A nanobody against Haploplasma 3-hydroxyanthranilic acid dioxygenase

The chemical problem at this site was to match a surface where acidic and basic side chains lay among tyrosines, leucines and exposed loop backbone. A binder had to cover the greasy groups while finding partners for the polar ones. The target was 3-hydroxyanthranilic acid dioxygenase from Haploplasma, possibly a single domain of it, and the binder was a 118-residue nanobody.

Target sequence: MKLIETYEYNNEGYLKLFSYKEWRIAMLNYIDELDINNINHVEAHQETDEVFVLLEGKCQMILYCSERSEFEIVNLEKNKIYNIPSGVYHNHTLSNDAKVLIVEQENTDSLNSIRKYFTTEEKQKLYEIWRIKNEV

Starting nanobody: EVQLVESGGGLVQPGGSLRLSCAASDYLSNIGTIGWYRQAPGKGREFVAAINNKGRTRYADSVKGRFTISRDNSKNTVYLQMNSLRAEDTAVYYCAADGPDTPHQPYWGQGTQVTVSS

Co-folded model of the target and the binder:
């Protein structure tokens, strides 16, 4: 019997590492789909908050307010814990070296999440806000 | 990597029926949730229906009562039975699958065209 379990993930994208009761712990690393030019949707989880902790590299959280049809970008900082409340539309874009810890409910999937795919106009709006955020 | 192949699209008159199939390259028990999305020209891709590995389903309000999603694990296939078709159902229909350990990174099929026209 192991007294401590160790988890590590160094490949691309999202991987669930383990779950306990209702909780799921995952690692999120860079994958081409998370390059800003490839972000084509935001997602809102109906049954969980989602916690993000930046471990390495850079992560920009993309938030979408459906009432105003507006995007917001937040640069994550190390040593801070970020919680996305249930029902809030979000995505993220990562630097190539990013490693992000994620905590959310184990049963979270496309059945209990709403994905909003962008029109061409929305994609252009997001890119313009991202460009301004990264030029300053 | 999971590969998904849609089939069963075509031209149909209003009020008609079609059954779409989504065949998976891996066992459905290894895949979490499989769903259908659709995209009409000039519009964003929209959710249609989904079914998870326990048989729980969800439908978009616009298709409830007309469409039925089902899965056949022995054939590694998910079906979308579309009845009472309307012109607004015209779109390219895509299936998408969540991986069991990668639920935020869906695999997409290439799509199948459904056209509802007299």
């Amino acid at each position: 019997m192991k007294l401590i379990e160790t988890y590590e993930y160094n490949n691309e994208g999202y991987l669930k590492l383990f779950s306990y009761k209702e909780w799921r712990i995952a690692m999120l690393n860079y994958i081409d789909e998370l390059d800003i030019n490839n972000i084509n949707h935001v997602e809102a989880h109906q049954e969980t908050d989602e916690v993000f902790v930046l471990l390495e590299g850079k992560c920009q959280m993309i938030l979408y307010c459906s009432e105003r049809s507006e995007f917001e970008i937040v640069n994550l900082e190390k040593n801070k814990i970020y919680n996305i409340p249930s029902g809030v539309y979000h995505n993220h874009t990562l630097s190539n070296d990013a490693k992000v810890l994620i905590v959310e409910q184990e049963n979270t999937d496309s059945l209990n999440s709403i994905r909003k795919y962008f029109t061409t106009e929305e994609k252009q709006k997001l890119y313009e806000i991202w460009r301004i955020k990264n030029e300053v | 990597e999971v590969q998904l192949v849609e089939s069963g699209g075509g031209l149909v008159q209003p009020g008609g029926s079609l059954r779409l199939s989504c065949a998976a390259s891996d066992y459905l028990s290894n895949i979490g949730t499989i769903g259908w999305y659709r995209q009409a020209p000039g519009k964003g891709r929209e959710f249609v229906a989904a079914i998870n590995n326990k048989g729980r389903t969800r439908y978009a309000d616009s298709v409830k009562g007309r469409f039925t999603i089902s899965r056949d694990n022995s054939k590694n296939t998910v079906y979308l039975q579309m009845n009472s078709l309307r012109a607004e159902d015209t779109a390219v229909y895509y299936c998408a699958a969540d991986g069991p350990d990668t639920p935020h990174q869906p695999y997409w099929g290439q799509g199948t065209q459904v056209t509802v026209s007299s």

Every structure and effect on binding reported here came from computation, not experiment. Numbering is sequential along each chain rather than by an antibody scheme. All changes were to the binder, and each variant was built on and compared with the current lead, initially the starting nanobody.

1. The first variant was T33→I + R56→M + H104→D. T33 in CDR1 had hydrogen-bonded to target D109, R56 in CDR2 had paired with target E47, and both had touched target L111. H104 in CDR3 had hydrogen-bonded to target R24, E43 and E104. The changes seemed to diminish predicted affinity sharply, and no reliable pose emerged. Aspartate beside two target glutamates was a plausible, unisolated cause.

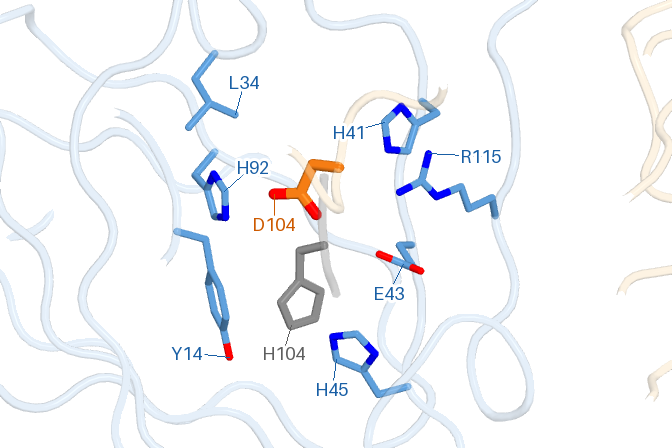
H104→D near target Y14, E43, H45 and R115, with the old side chain gray, the new one orange and target residues blue. Here and below, any dashes link polar atoms that lie close in one sampled model; the description keeps to bonds found in a majority of the models.

2. R58→H shortened a CDR2 residue that had hydrogen-bonded to the backbone of target S110, L111 and S113. In the model, it rendered the binder far less sticky, with no dependable placement on the target. Histidine probably lacked the reach and multiple donors needed to span that loop.

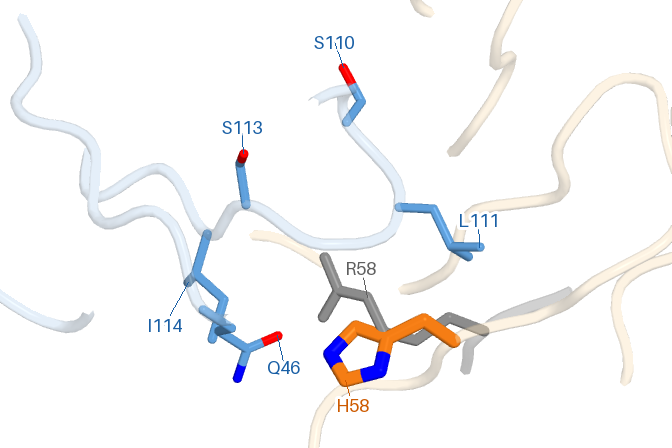
R58→H beside target S110, L111 and S113.

3. Next came A50→K + D98→N + Q105→N. A50 in CDR2 had grazed target L111. In CDR3, D98 had bonded to target S110 and R115, and Q105 had lain against target G13 and Y14. The computed verdict was strongly detrimental, and the pose was uncertain. Crowding by lysine or loss of aspartate's charge could each have contributed.

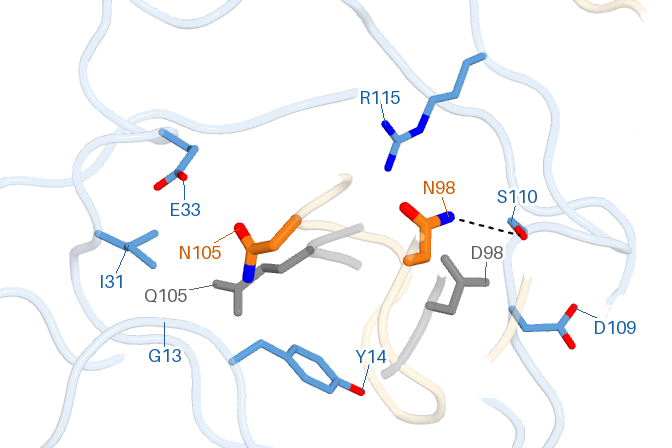
Q105→N and D98→N with target G13, Y14, S110 and R115.

4. T33→V + T57→I + P106→T altered the hydrogen-bond partner of target D109, a CDR2 residue skimming target L111, and a CDR3 proline resting on target R115. Predicted recognition of the target was better, and this variant became the current lead. V33 packed against target D109 and L111, I57 stayed marginal, and T106 hydrogen-bonded to target R115. Binder N52 took over bonding to target D109, which may have made T33's hydroxyl expendable, though no change was tested alone.

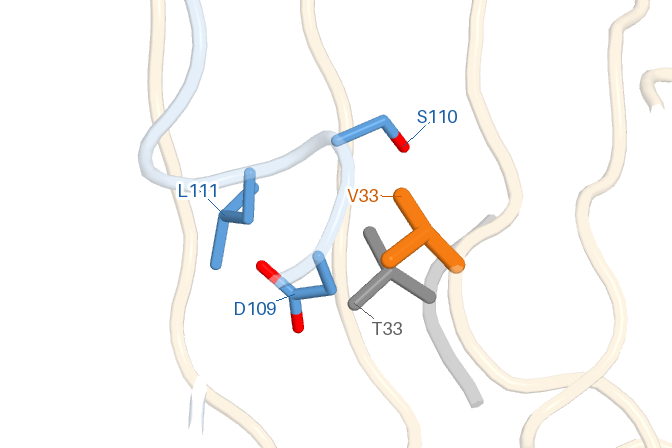
T33→V beside target D109, S110 and L111.

5. In N52→R + D98→E + T102→R + T106→L, the outgoing N52 had bonded to target D109, D98 to target S110 and R115, and T106 to target R115. T102 in CDR3 had made no steady contact. The set seemed to enhance predicted affinity and was carried forward. R52 formed a salt bridge with target D109 and reached the backbone of target N107. R102 hydrogen-bonded to target Y9 and the Y14 backbone while packing on L15. E98 held target S110 but lost the R115 salt bridge, and L106 packed against that arginine. The longer side chains probably helped by reaching additional partners.

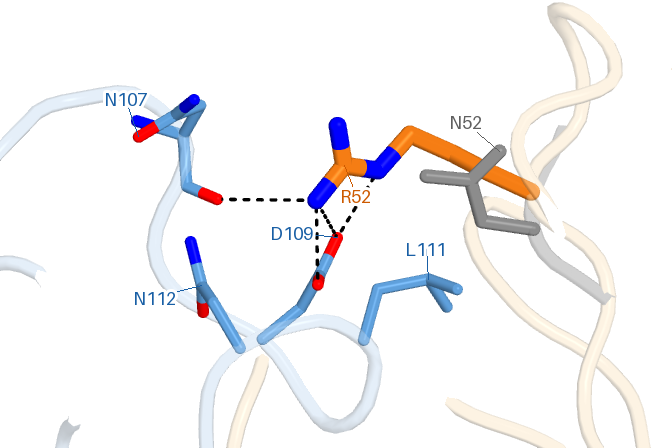
N52→R with target N107, D109, L111 and N112.

6. V33→R replaced the small side chain nestled against target D109 and L111. It left the modelled binder much less sticky and without a credible pose. Despite the nearby acid, arginine was probably too large, and binder R52 already supplied a positive charge there.

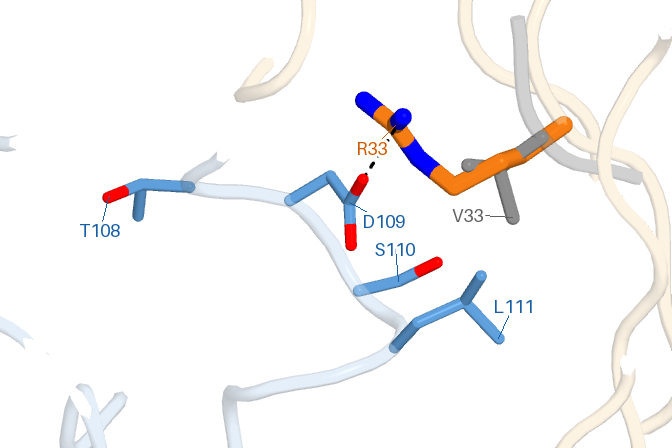
V33→R beside target D109, S110 and L111.

7. R58→N exchanged the arginine bonded to the backbone of target S110 and S113. The prediction judged it severely detrimental. N58 made just one backbone hydrogen bond, to target L111, and no longer packed on that residue. Like histidine, asparagine appeared too short to bridge the loop.

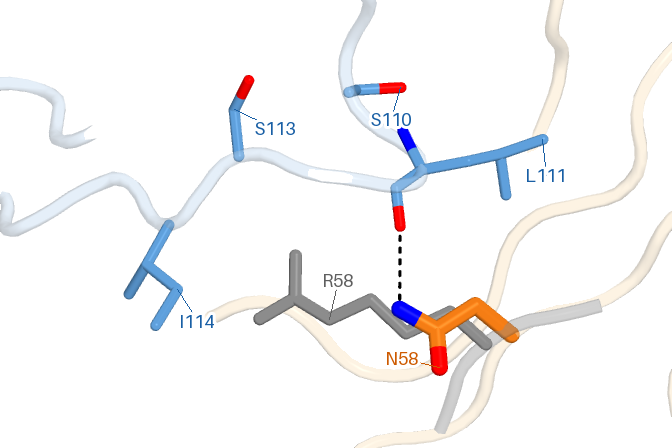
R58→N with target S110, L111 and S113.

8. V33→D + A50→M + Q105→S changed two residues near target L111 and the glutamine lying on target G13 and Y14. Predicted recognition was far poorer, and no pose could be trusted. D33 would have put a negative charge beside target D109, although the bulkier M50 or shorter S105 might also have hurt.

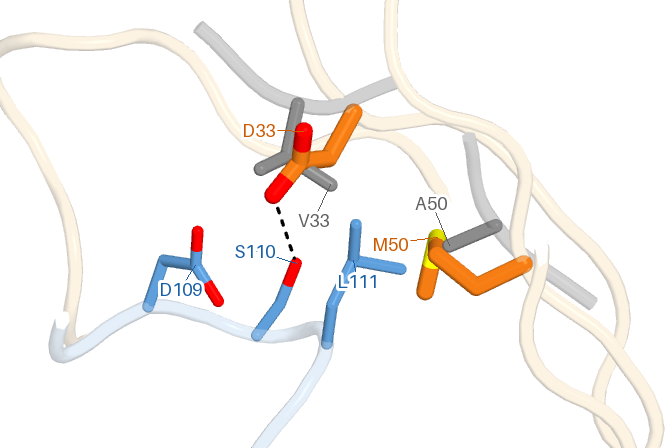
V33→D and A50→M near target D109, S110 and L111.

9. R52→I + D101→Y + R102→T replaced the arginines engaging target D109 and Y9, plus a CDR3 residue paired backbone to backbone with target K16. Together they seemed to cut predicted affinity steeply, and the current lead stood. Y101 kept the backbone bond, which needed no particular side chain. I52 retained only packing on target L111, and T102 scarcely reached target Y14 and L15. Losing both arginines' polar contacts was the likeliest explanation.

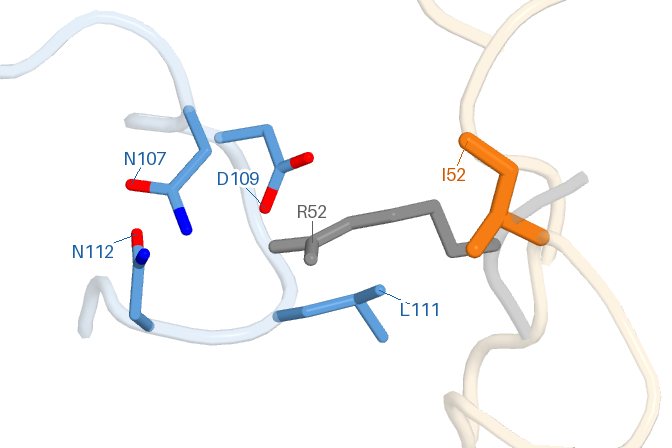
R52→I with target N107, D109 and L111.

10. In V33→I + R56→A + P103→A + Q105→H, V33 had touched target D109 and L111, and R56 had paired with target E47. In CDR3, P103 had packed on target Y14 and R24, and Q105 on target G13 and Y14. The changes made the binder less sticky in the model. I33 kept valine's contacts, but A56 lost the salt bridge, A103 lost target R24, and H105 shifted to target E33. Thinner coverage around target Y14 may have mattered, though blame could not be assigned.

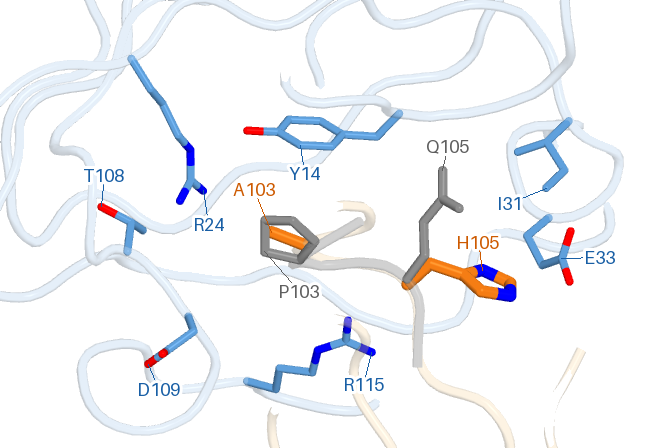
Q105→H and P103→A near target Y14, R24 and E33.

11. L106→V trimmed the side chain lying against target R115. The computed verdict was detrimental. V106 hardly reached the arginine, and binder P103 slipped from target R24 toward D109. Leucine's extra length apparently gave better packing and steadied CDR3.

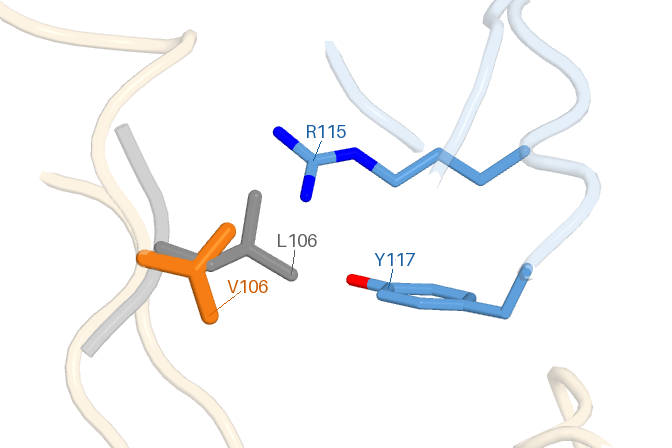
L106→V beside target R115 and Y117.

12. E98→N + R102→N + L106→F altered three CDR3 contacts, with target S110, the Y9 and Y14 patch, and R115 respectively. Predicted recognition was much poorer, with no convincing pose. Both asparagines may have fallen short of their partners, while phenylalanine's own effect remained unknown.

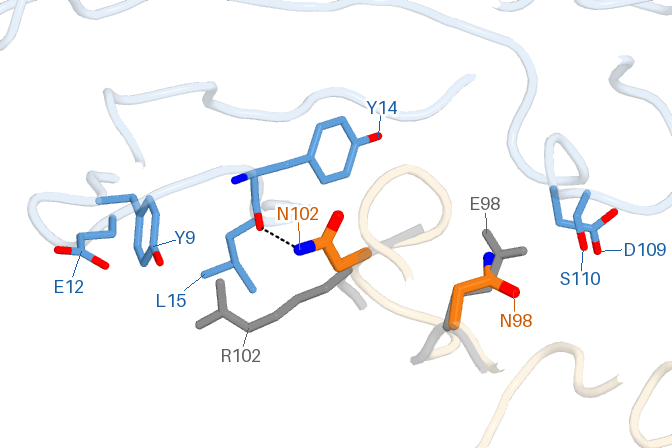
R102→N and E98→N with target Y9, Y14, D109 and S110.

13. V33→F + A50→P + R52→G + R102→Y changed three residues around target L111 and the arginine bonded to target Y9 and Y14. The combination seemed to diminish predicted affinity greatly, and the binder found no settled position. Added bulk, a proline within a strand and the removal of both arginines were all possible causes.

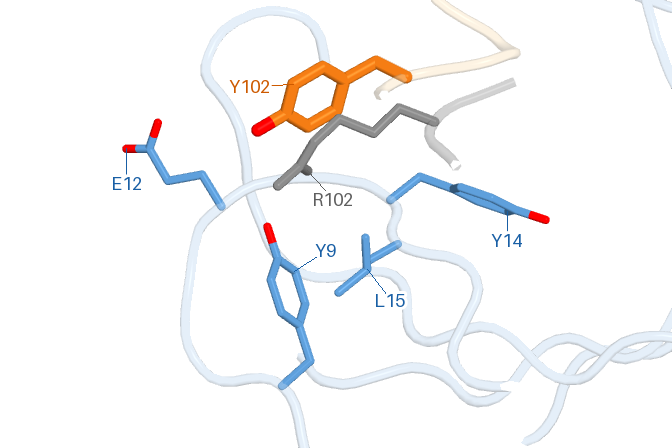
R102→Y near target Y9, E12, Y14 and L15.

14. A50→Y enlarged a residue that had only brushed target L111. It rendered the modelled binder far less sticky. Y50 packed on target S110, but binder R52 lost its bond to target N107 and binder R56 its bridge to target E47. The ring probably wedged CDR2 out of position, consistent with the poor showing of the other variants that enlarged A50.

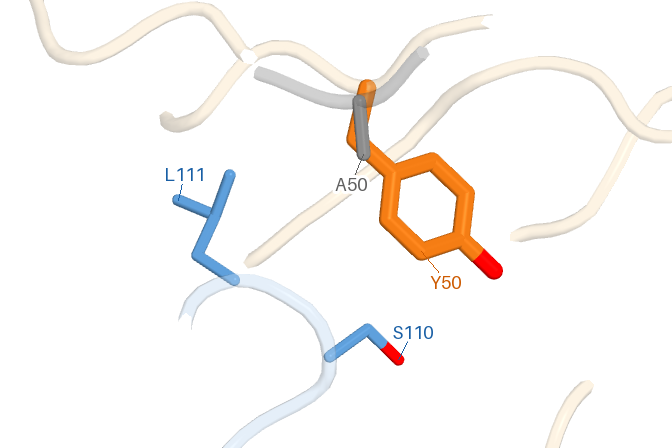
A50→Y beside target S110 and L111.

15. R56→S removed the arginine that had formed a salt bridge with target E47. The computed verdict was beneficial, making this the current lead. S56 merely skimmed target L111, and no new contact explained the gain. The salt bridge was evidently dispensable, perhaps because it did not repay the cost of immobilizing a long side chain.

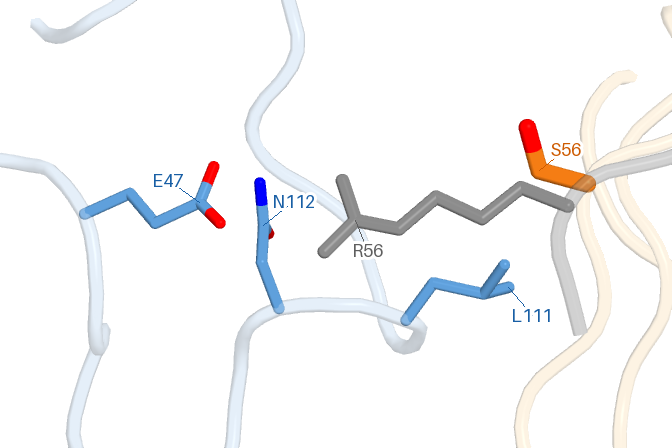
R56→S with target E47, L111 and N112.

16. I34→M + G99→L + Q105→M changed a CDR1 and a CDR3 residue without steady target contacts, along with the glutamine that had packed on target G13 and Y14 and bonded to the Y14 backbone. Predicted recognition was better, and all three were kept. M105 preserved the packing without the hydrogen bond, while M34 and L99 still made no steady contact. Binder A50 and R58 gained contacts with target L111, and binder E98 with target S110. The loops may have settled more snugly, but no single change could be credited.

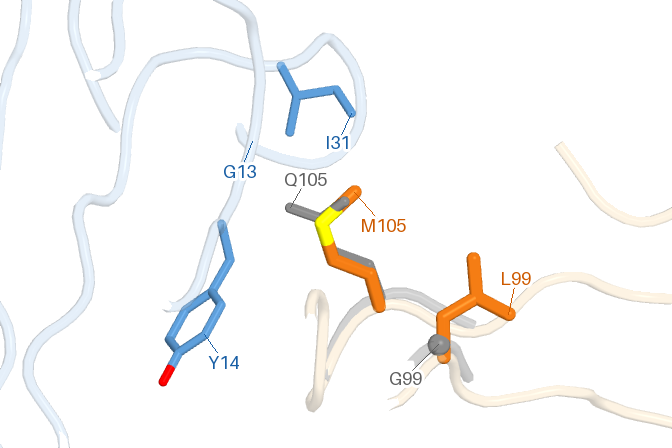
Q105→M and G99→L near target G13, Y14 and I31.

17. R58→N + E98→D + R102→T shortened the residues holding the target's S110 to S113 loop and its Y9 and Y14 patch. They seemed to lower predicted affinity drastically. D98 kept its hydrogen bonds to target S110 but lost its packing, N58 held only target L111, and T102 made glancing contacts. R58→N had already been costly alone and probably accounted for much of the decline.

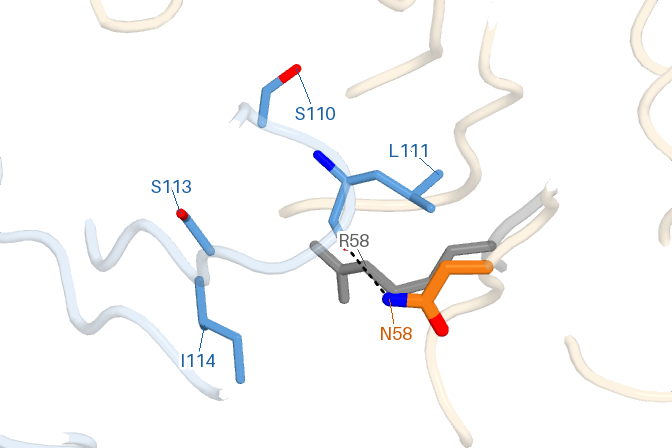
R58→N against target S110, L111, S113 and I114.

18. R102→I replaced the arginine that had bonded to target Y9 and the Y14 backbone and lain on target L15. In the model, the binder became less sticky, so the change was dropped. I102 kept the packing but neither hydrogen bond, and binder D101, H104 and M105 each lost a contact. Hydrophobic bulk apparently could not substitute for arginine's polar tip.

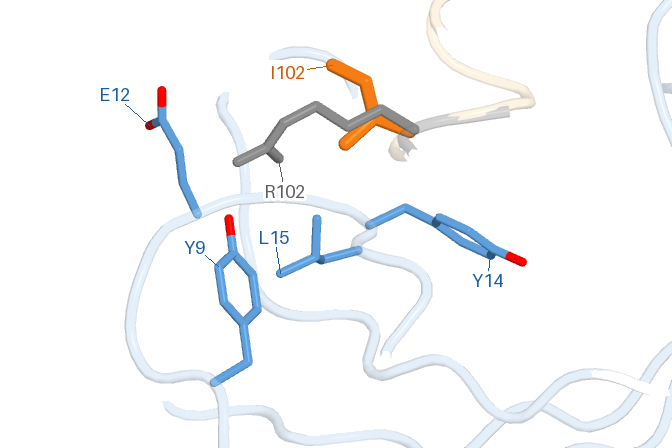
R102→I with target Y9, Y14 and L15.

The best design was variant 16, which accumulated the changes from variants 4, 5, 15 and 16. It was predicted to bind far better than the starting nanobody, with a confidently modelled interface.

Final nanobody: EVQLVESGGGLVQPGGSLRLSCAASDYLSNIGVMGWYRQAPGKGREFVAAIRNKGSIRYADSVKGRFTISRDNSKNTVYLQMNSLRAEDTAVYYCAAELPDRPHMLYWGQGTQVTVSS

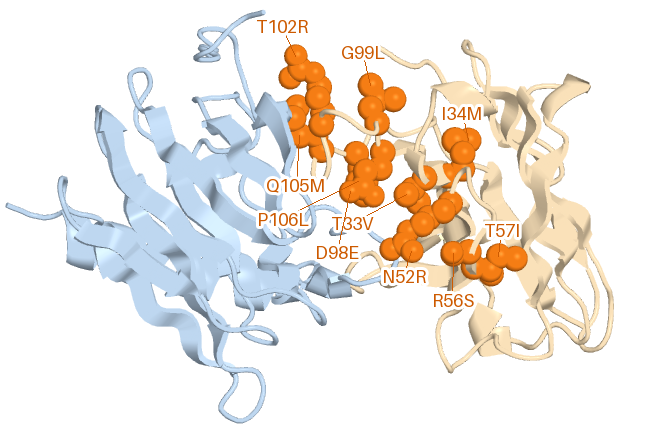
The final complex, with the target pale blue, the binder pale orange and side chains that differ from the start as orange spheres.

The predictions favored a binder gripping two patches. At the target's D109 to S113 loop, they favored arginine at binder position 58 for the exposed backbone, with small residues at 33 and 50, valine and alanine, against target L111. R52 opposite target D109 and E98 at target S110 also suited this loop, though neither was tested alone.

Around target Y14, they favored arginine at binder position 102 for both packing and hydrogen bonding, and the best design had P103 and M105 covering the tyrosine. Binder H104 bonded to target R24 and E104, and the backbone of binder D101 paired with target K16. Beside this patch, leucine outperformed valine at binder position 106 against target R115, and framework Y37, R45 and W108 packed on target Y117.

The predictions disfavored shortening binder R58 or L106, removing the polar tip of R102, and placing arginine at 33 or tyrosine at 50. Acids at binder positions 33 and 104 were suspect, though tried only in combinations. At position 56, a small serine was favored over a salt bridge to target E47.